Scientist: The target is the copper chaperone CopZ: MKQQFSIEGMSCNHCAARVEETVSALDGVQKVKVNLKKANGTVKFDETKVQSEKICQAINGLGYKAEVI

The starting nanobody, numbered sequentially, is: QVQLQESGGGLVQAGGSLRLSCAASGSISSILFEGWYRQAPGKQRELVAAIISSGMRFYANSVKGRFTISRDNAANTVYLQMNSLKPEDTAVYYCNVLIRLTAGSEADYWGQGTQVTVSS

Structure prediction before any mutation:
Amino acid sequence: MKQQFSIEGMSCNHCAARVEETVSALDGVQKVKVNLKKANGTVKFDETKVQSEKICQAINGLGYKAEVI
Amino acid sequence: QVQLQESGGGLVQAGGSLRLSCAASGSISSILFEGWYRQAPGKQRELVAAIISSGMRFYANSVKGRFTISRDNAANTVYLQMNSLKPEDTAVYYCNVLIRLTAGSEADYWGQGTQVTVSS
């Protein structure tokens, strides 16, 4: 499954890389691409192992604001 | 300012265990992320394990079931317990802490690295 997320609050490139790294470590996440300038990310994941709410929780735990688009 | 000191690395036989420590000192405010990365010769740095501010823990697939990240809040120290070590785990391990500053910007701190070598 592929899902796009809005991600507010990222101020720099290593912030976006942190989001990519952290979300990629969730069980069931296959691919993550975060775009700093557009304030969004695209995540490919196995919906039987992880849901979009958990992906949002991970991003929110880093101090950002994530919503499914 | 924050300084990070890793310890606990070394040489160990395959199947053995090591415990890495990352002690933080200095002015610590809102911690967003605490993690362990590793870099093997000729490879890119990879996330091994992390704890974020909500308490959620993350592990690379290659270490799940073998490594455990934990935190001692009183000591401002993060641990990585590494069990059932394999030669593939050989790398320099780095501690990383991300902090939200009161001005709203972020500060990223890294340790110096500690070598872990797993012999076959």

Colleague: All structures and outcomes here are computed predictions, judged at the binding interface, rather than measurements.

Scientist: What does F58V in the binder's CDR2 do?

Colleague: F58 has no dependable contacts, since the starting design lacks a convincing placement on CopZ. The mutation is predicted to be tolerated, but the placement remains uncertain, so we keep the start.

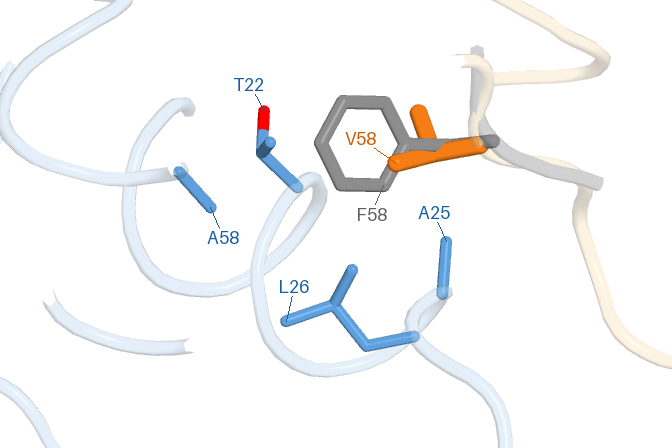
F58V near target T22, A25, L26 and A58, with the old side chain gray, the new one orange and target residues blue. Throughout, dashed lines are the polar contacts of just the one model drawn; the text counts only contacts that most of the models share.

Scientist: And S30G+I52L+S54N+L98Y, across all three CDRs, again without known contacts?

Colleague: This step is predicted to be advantageous and becomes the best design so far. L52 rests against target T22, A58 and G61. N54 hydrogen-bonds to target Q57's backbone and touches G61, while Y98 lies against target R18 and L62 and hydrogen-bonds to Y64. G30 makes no consistent contact. Nonpolar packing with polar anchors probably settles the binder, though no single mutation can be credited.

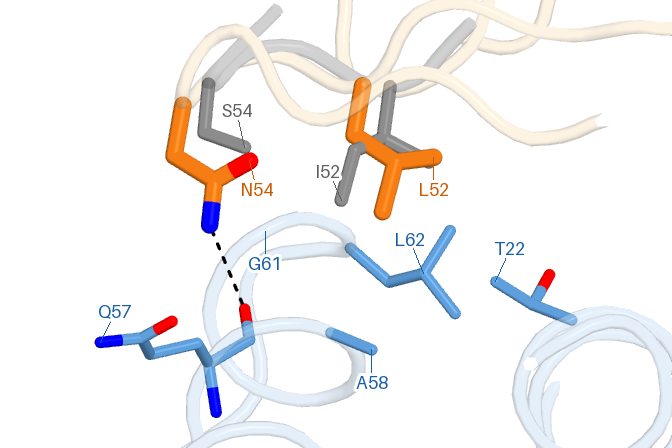
I52L and S54N beside target T22, Q57, A58 and G61.

Scientist: From there, F33D+S53R+R100G? F33 in CDR1 contacts target R18 and L62, S53 hydrogen-bonds to target G61's backbone, and R100 in CDR3 grazes the loop around target G63.

Colleague: The prediction is damaging, with no reliable placement. Aspartate may suit the nonpolar L62 poorly, and arginine may crowd G61.

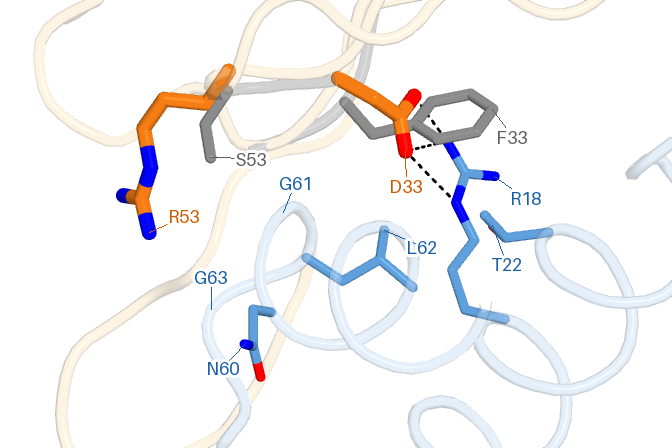
F33D and S53R near target R18, G61 and L62.

Scientist: What about L52V+F58Y+R100F+G104N? L52 and F58 share target T22 and A58, with F58 also reaching A25 and L26. R100 and G104 only skim CopZ.

Colleague: They are predicted to be severely damaging, leaving the docking uncertain. Tyrosine's hydroxyl may fit badly on that largely nonpolar patch, but it isn't tested alone.

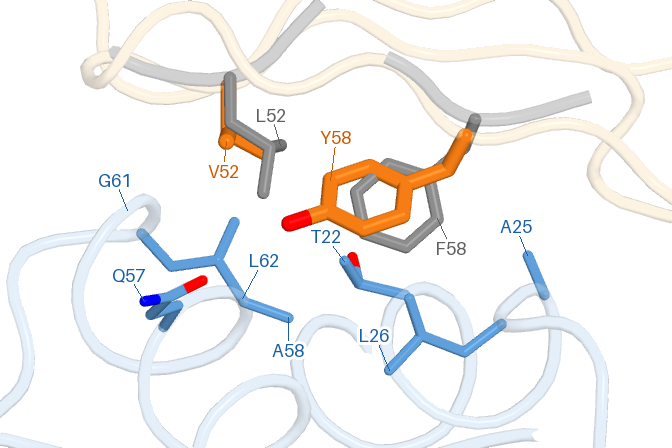
F58Y and L52V near target T22, A25, L26 and A58.

Scientist: F33W+F58A+Y98E changes that same F58 and the rings lying against target R18 and L62.

Colleague: This is predicted to be highly damaging, and no clear arrangement emerges. Enlarging one ring while removing the others plausibly spoils the fit.

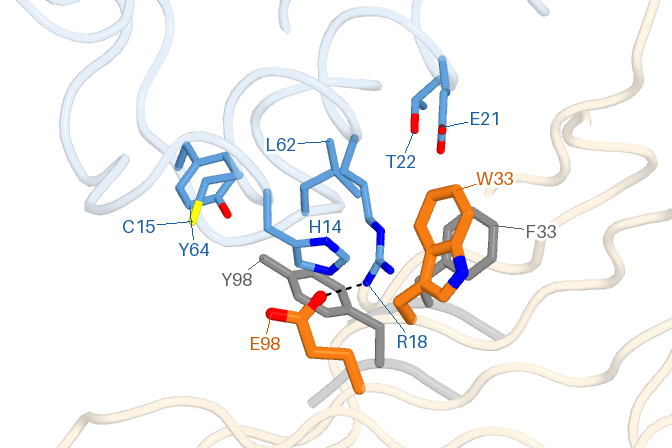
F33W and Y98E near target R18, L62 and Y64.

Scientist: And F58I alone, replacing the ring on target T22, A25, L26 and A58?

Colleague: It is predicted to be strongly advantageous, giving a new best design so far. I58 touches just target T22. Reduced contact doesn't explain the gain, though a compact hydrophobic side chain may let neighbors seat better.

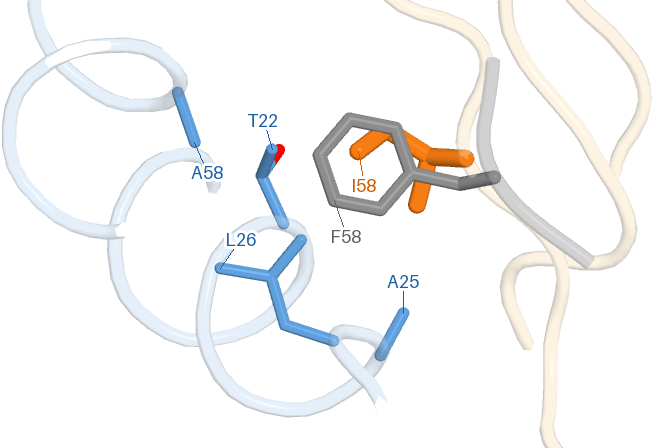
F58I beside target T22, A25, L26 and A58.

Scientist: With I58 kept, what about M56S+Y98W+R100S+D108W? M56 covers target K54, Q57 and A58. Y98 meets target R18 and Y64, R100 is peripheral, and D108 forms a salt bridge with R18.

Colleague: The set is predicted to be very damaging, with no trustworthy placement. Serine offers little packing surface, and the tryptophans may crowd target R18.

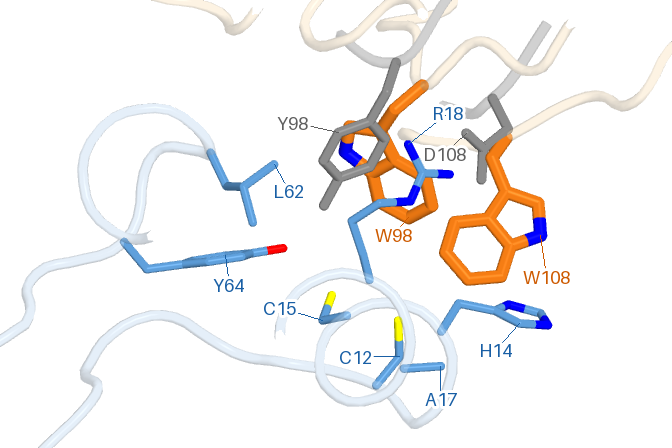
Y98W and D108W near target H14, R18 and Y64.

Scientist: S53A+Y98L+E106I? These residues hydrogen-bond to target G61, Y64 and S11, respectively.

Colleague: A strongly damaging step, as predicted structures go. A53 keeps only the backbone-to-backbone bond with target G61. L98 and framework Y37 contact target R18, and I106 contacts Y64. Added packing apparently fails to replace the side-chain hydrogen bonds.

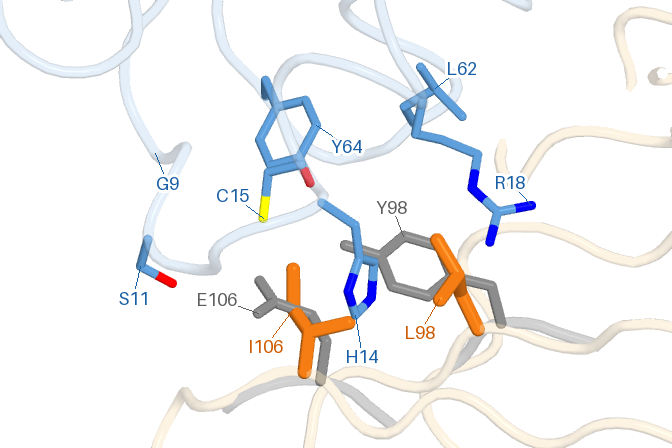
Y98L and E106I near target S11, R18 and Y64.

Scientist: How about L32I+L52F+S53D+D108Y? L32 touches target L62, L52 and S53 meet G61, and D108 pairs with R18.

Colleague: Together they are predicted to be severely damaging, and the docking becomes uncertain. Aspartate facing a backbone carbonyl is one possible cause.

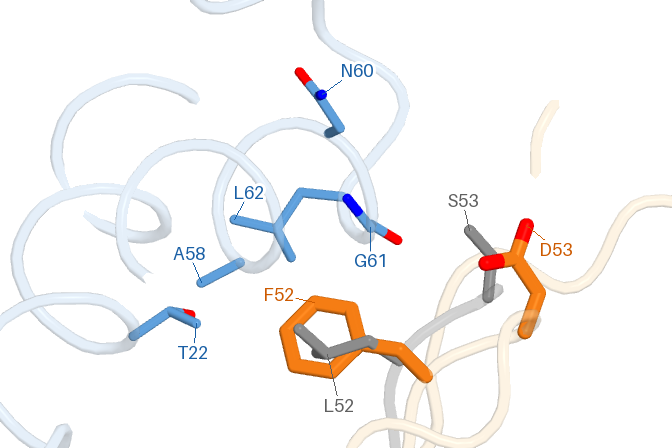
L52F and S53D, overlaid on the earlier design's pose, near target A58, G61 and L62.

Scientist: L52G+M56L+R100K+E106R? L52 and M56 flank target A58, R100 grazes G63 and Y64, and E106 bonds to S11.

Colleague: Expect this to be heavily damaging. L56 preserves methionine's contacts, and R106 bonds to the backbone of target L62 and G63. However, G52 and K100 make no lasting contact, and S53 loses its backbone-to-backbone bond. Removing leucine may unseat CDR2.

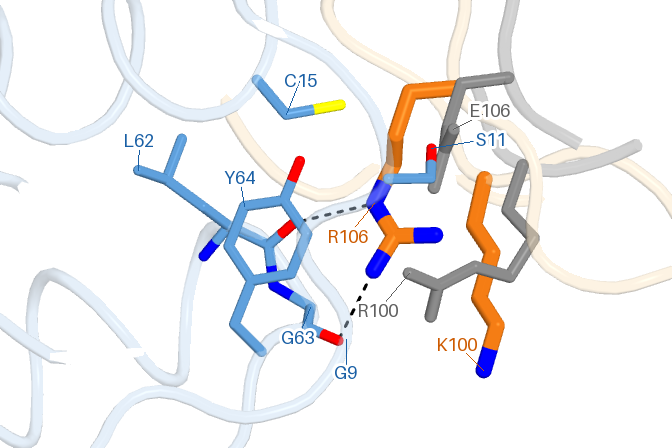
E106R and R100K near target S11, L62, G63 and Y64.

Scientist: L32Q+N54H+Y98E+D108S? L32 contacts target L62, N54 bonds to Q57, and Y98 and D108 engage R18.

Colleague: The predicted effect is strongly damaging. H54 bonds to the backbone of target Q57 and G61, and E98 bonds to target H14 and pairs with R18. But Q32 only grazes CopZ, S108 disengages, and E106 loses target S11. The new polar contacts seemingly cannot offset the losses.

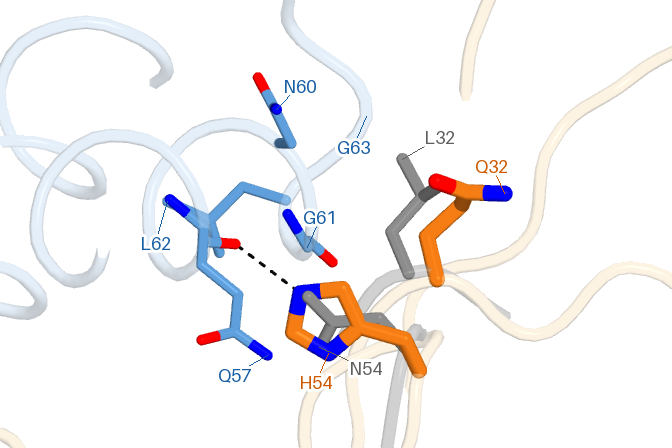
N54H and L32Q near target Q57, G61 and L62.

Scientist: F33L+S53D+N54V? That changes the ring on target R18 and L62, and the residues bonding to the backbone at Q57 and G61.

Colleague: It is predicted to be very damaging. L33 retains target L62, but D53 hardly reaches G61 and V54 has no stable contact. Neither new side chain normally donates hydrogen bonds, which probably matters here.

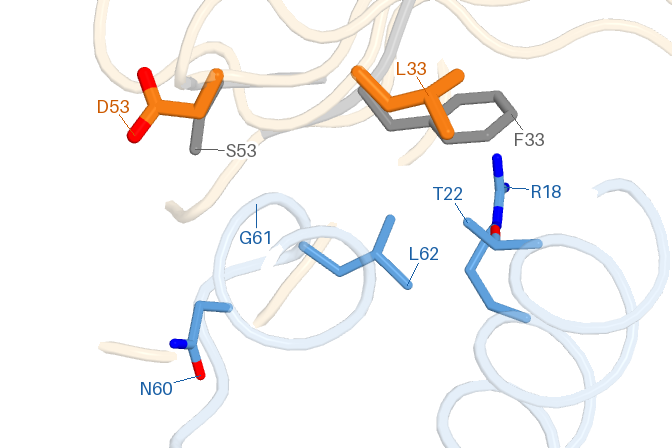
F33L and S53D near target R18, G61 and L62.

Scientist: L52D+N54D+Y59W+Y98R? L52 and N54 sit against target G61, Y59 brushes A25, and Y98 lies on R18.

Colleague: This too is predicted to be severely damaging, without a credible placement. Burying acidic groups against the target helix is probably costly.

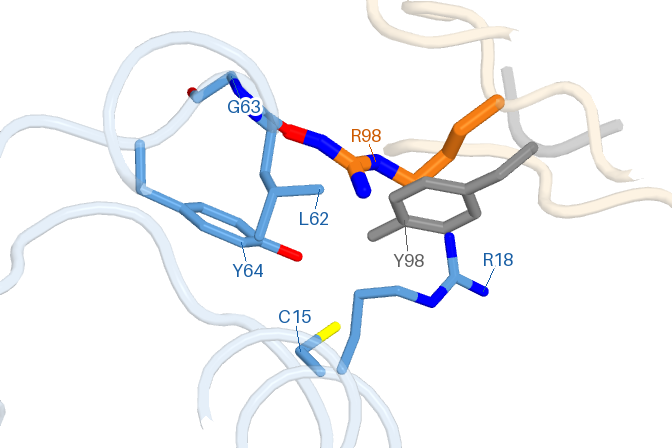
Y98R near target R18, L62 and Y64.

Scientist: F33L+L52F+Y98K? F33 and Y98 share target R18, and L52 covers T22, A58 and G61.

Colleague: The combination is predicted to be tolerated, so the best design so far stands. L33 makes only glancing contact, F52 keeps target A58 and G61, and K98 touches L62 despite the nearby like charge of R18. New contacts from binder L47 and I58, with target E21 and A25 respectively, may compensate.

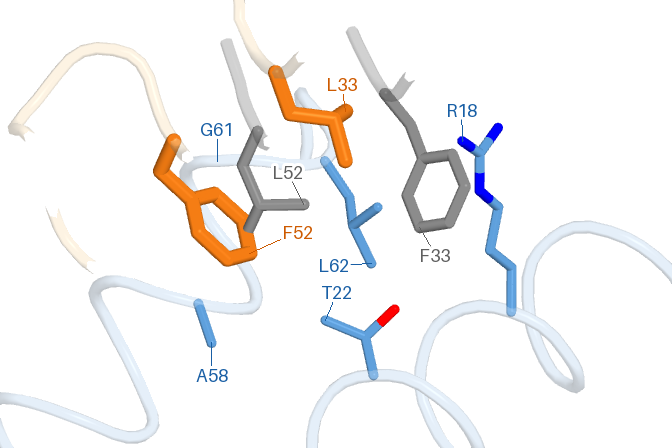
L52F and F33L near target R18, A58, G61 and L62.

Scientist: L32Y+Y59N+Y98F? L32 touches target L62, Y59 skims A25, and Y98 bonds to Y64.

Colleague: These are predicted to be tolerated but aren't adopted. Y32 contacts target L62 and G63, N59 still skims A25, and F98 stays on R18. Binder E106 now bonds to target Y64, perhaps standing in for the missing hydroxyl.

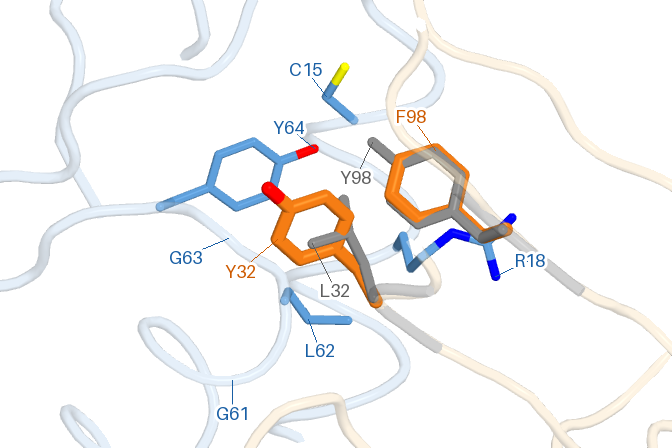
Y98F and L32Y near target R18, L62, G63 and Y64.

Scientist: L32Q+L52S+N54E+M56E? Those residues line the target stretch from K54 to L62.

Colleague: The step is predicted to be highly damaging, with no settled placement. Polar and acidic replacements probably strip away too much hydrophobic packing.

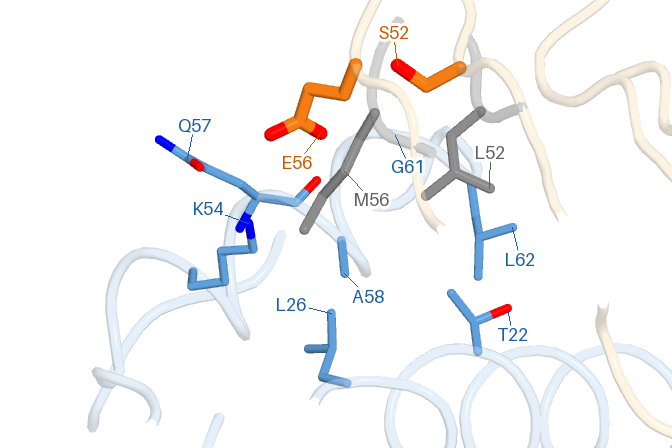
M56E and L52S near target K54, Q57, A58 and G61.

Scientist: F33Q+I99R+D108G? F33 contacts target R18 and L62, I99 has no regular partner, and D108 pairs with R18.

Colleague: This is predicted to be strongly advantageous and becomes the best design so far. Q33 hydrogen-bonds to target R18, while R99 and G108 make no steady contact. L52 trades target T22 for L62, and Y98 and E106 gain target H14. Glycine may let CDR3 resettle, but the mutations' contributions can't be separated.

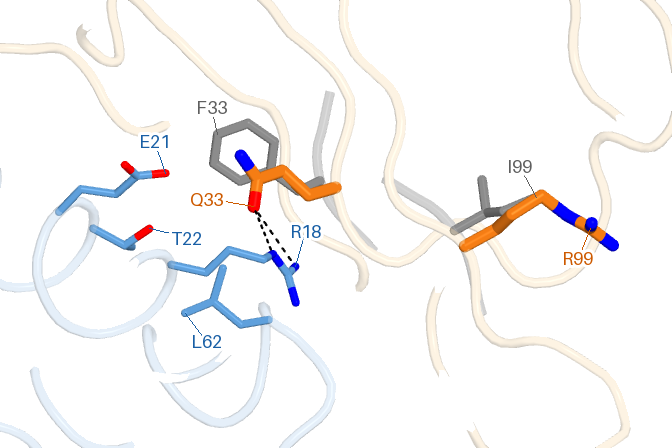
F33Q and I99R near target R18, E21 and L62.

Scientist: On that design, I58R+S105T+E106Y? I58 touches target T22 and S105 has no consistent contact. E106 now lies against target C12 and C15, hydrogen-bonds to H14 and Y64, and forms a salt bridge with R18.

Colleague: The result is predicted to be severely damaging, and the placement is no longer reliable. Tyrosine cannot supply glutamate's charge, and arginine may be too long and polar at 58.

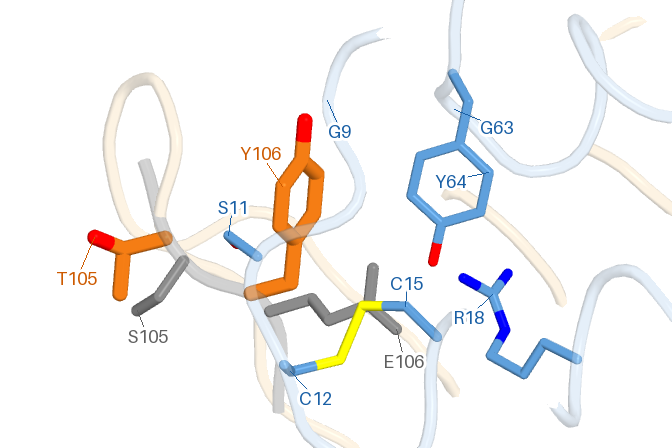
E106Y and S105T, overlaid on the earlier design's pose, near target C12, C15, R18 and Y64.

Scientist: Which design comes out best overall?

Colleague: The one carrying S30G+F33Q+I52L+S54N+F58I+L98Y+I99R+D108G, with a confidently predicted interface far better than the start: QVQLQESGGGLVQAGGSLRLSCAASGSISGILQEGWYRQAPGKQRELVAAILSNGMRIYANSVKGRFTISRDNAANTVYLQMNSLKPEDTAVYYCNVYRRLTAGSEAGYWGQGTQVTVSS

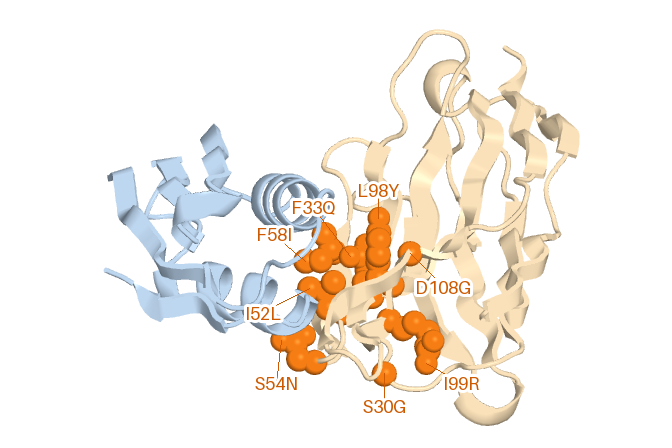
The final complex, with the target pale blue, the binder pale orange and side chains differing from the start as orange spheres.

Scientist: So what does CopZ want from a binder?

Colleague: The predictions favor hydrophobic side chains at binder 52, 56 and 58, covering target T22, K54, Q57, A58, G61 and L62. Isoleucine at 58 is the only gain traced to a single mutation. Alongside them, the small hydrogen-bond donors S53 and N54 suit the target backbone at G61 and Q57.

Around target R18, they favor polar Q33, aromatic Y98 and acidic E106, which also engages target H14 and Y64. Binder Y37 and L47 add support at target E21, while K64 and R100 bond to the target backbone at A25 and G63. D108's salt bridge and Y98's hydroxyl appear dispensable in the right company.

The predictions disfavor acids at binder 52, 53, 54 and 56, shrinking L52, and replacing E106, although those warnings all come from combined mutations.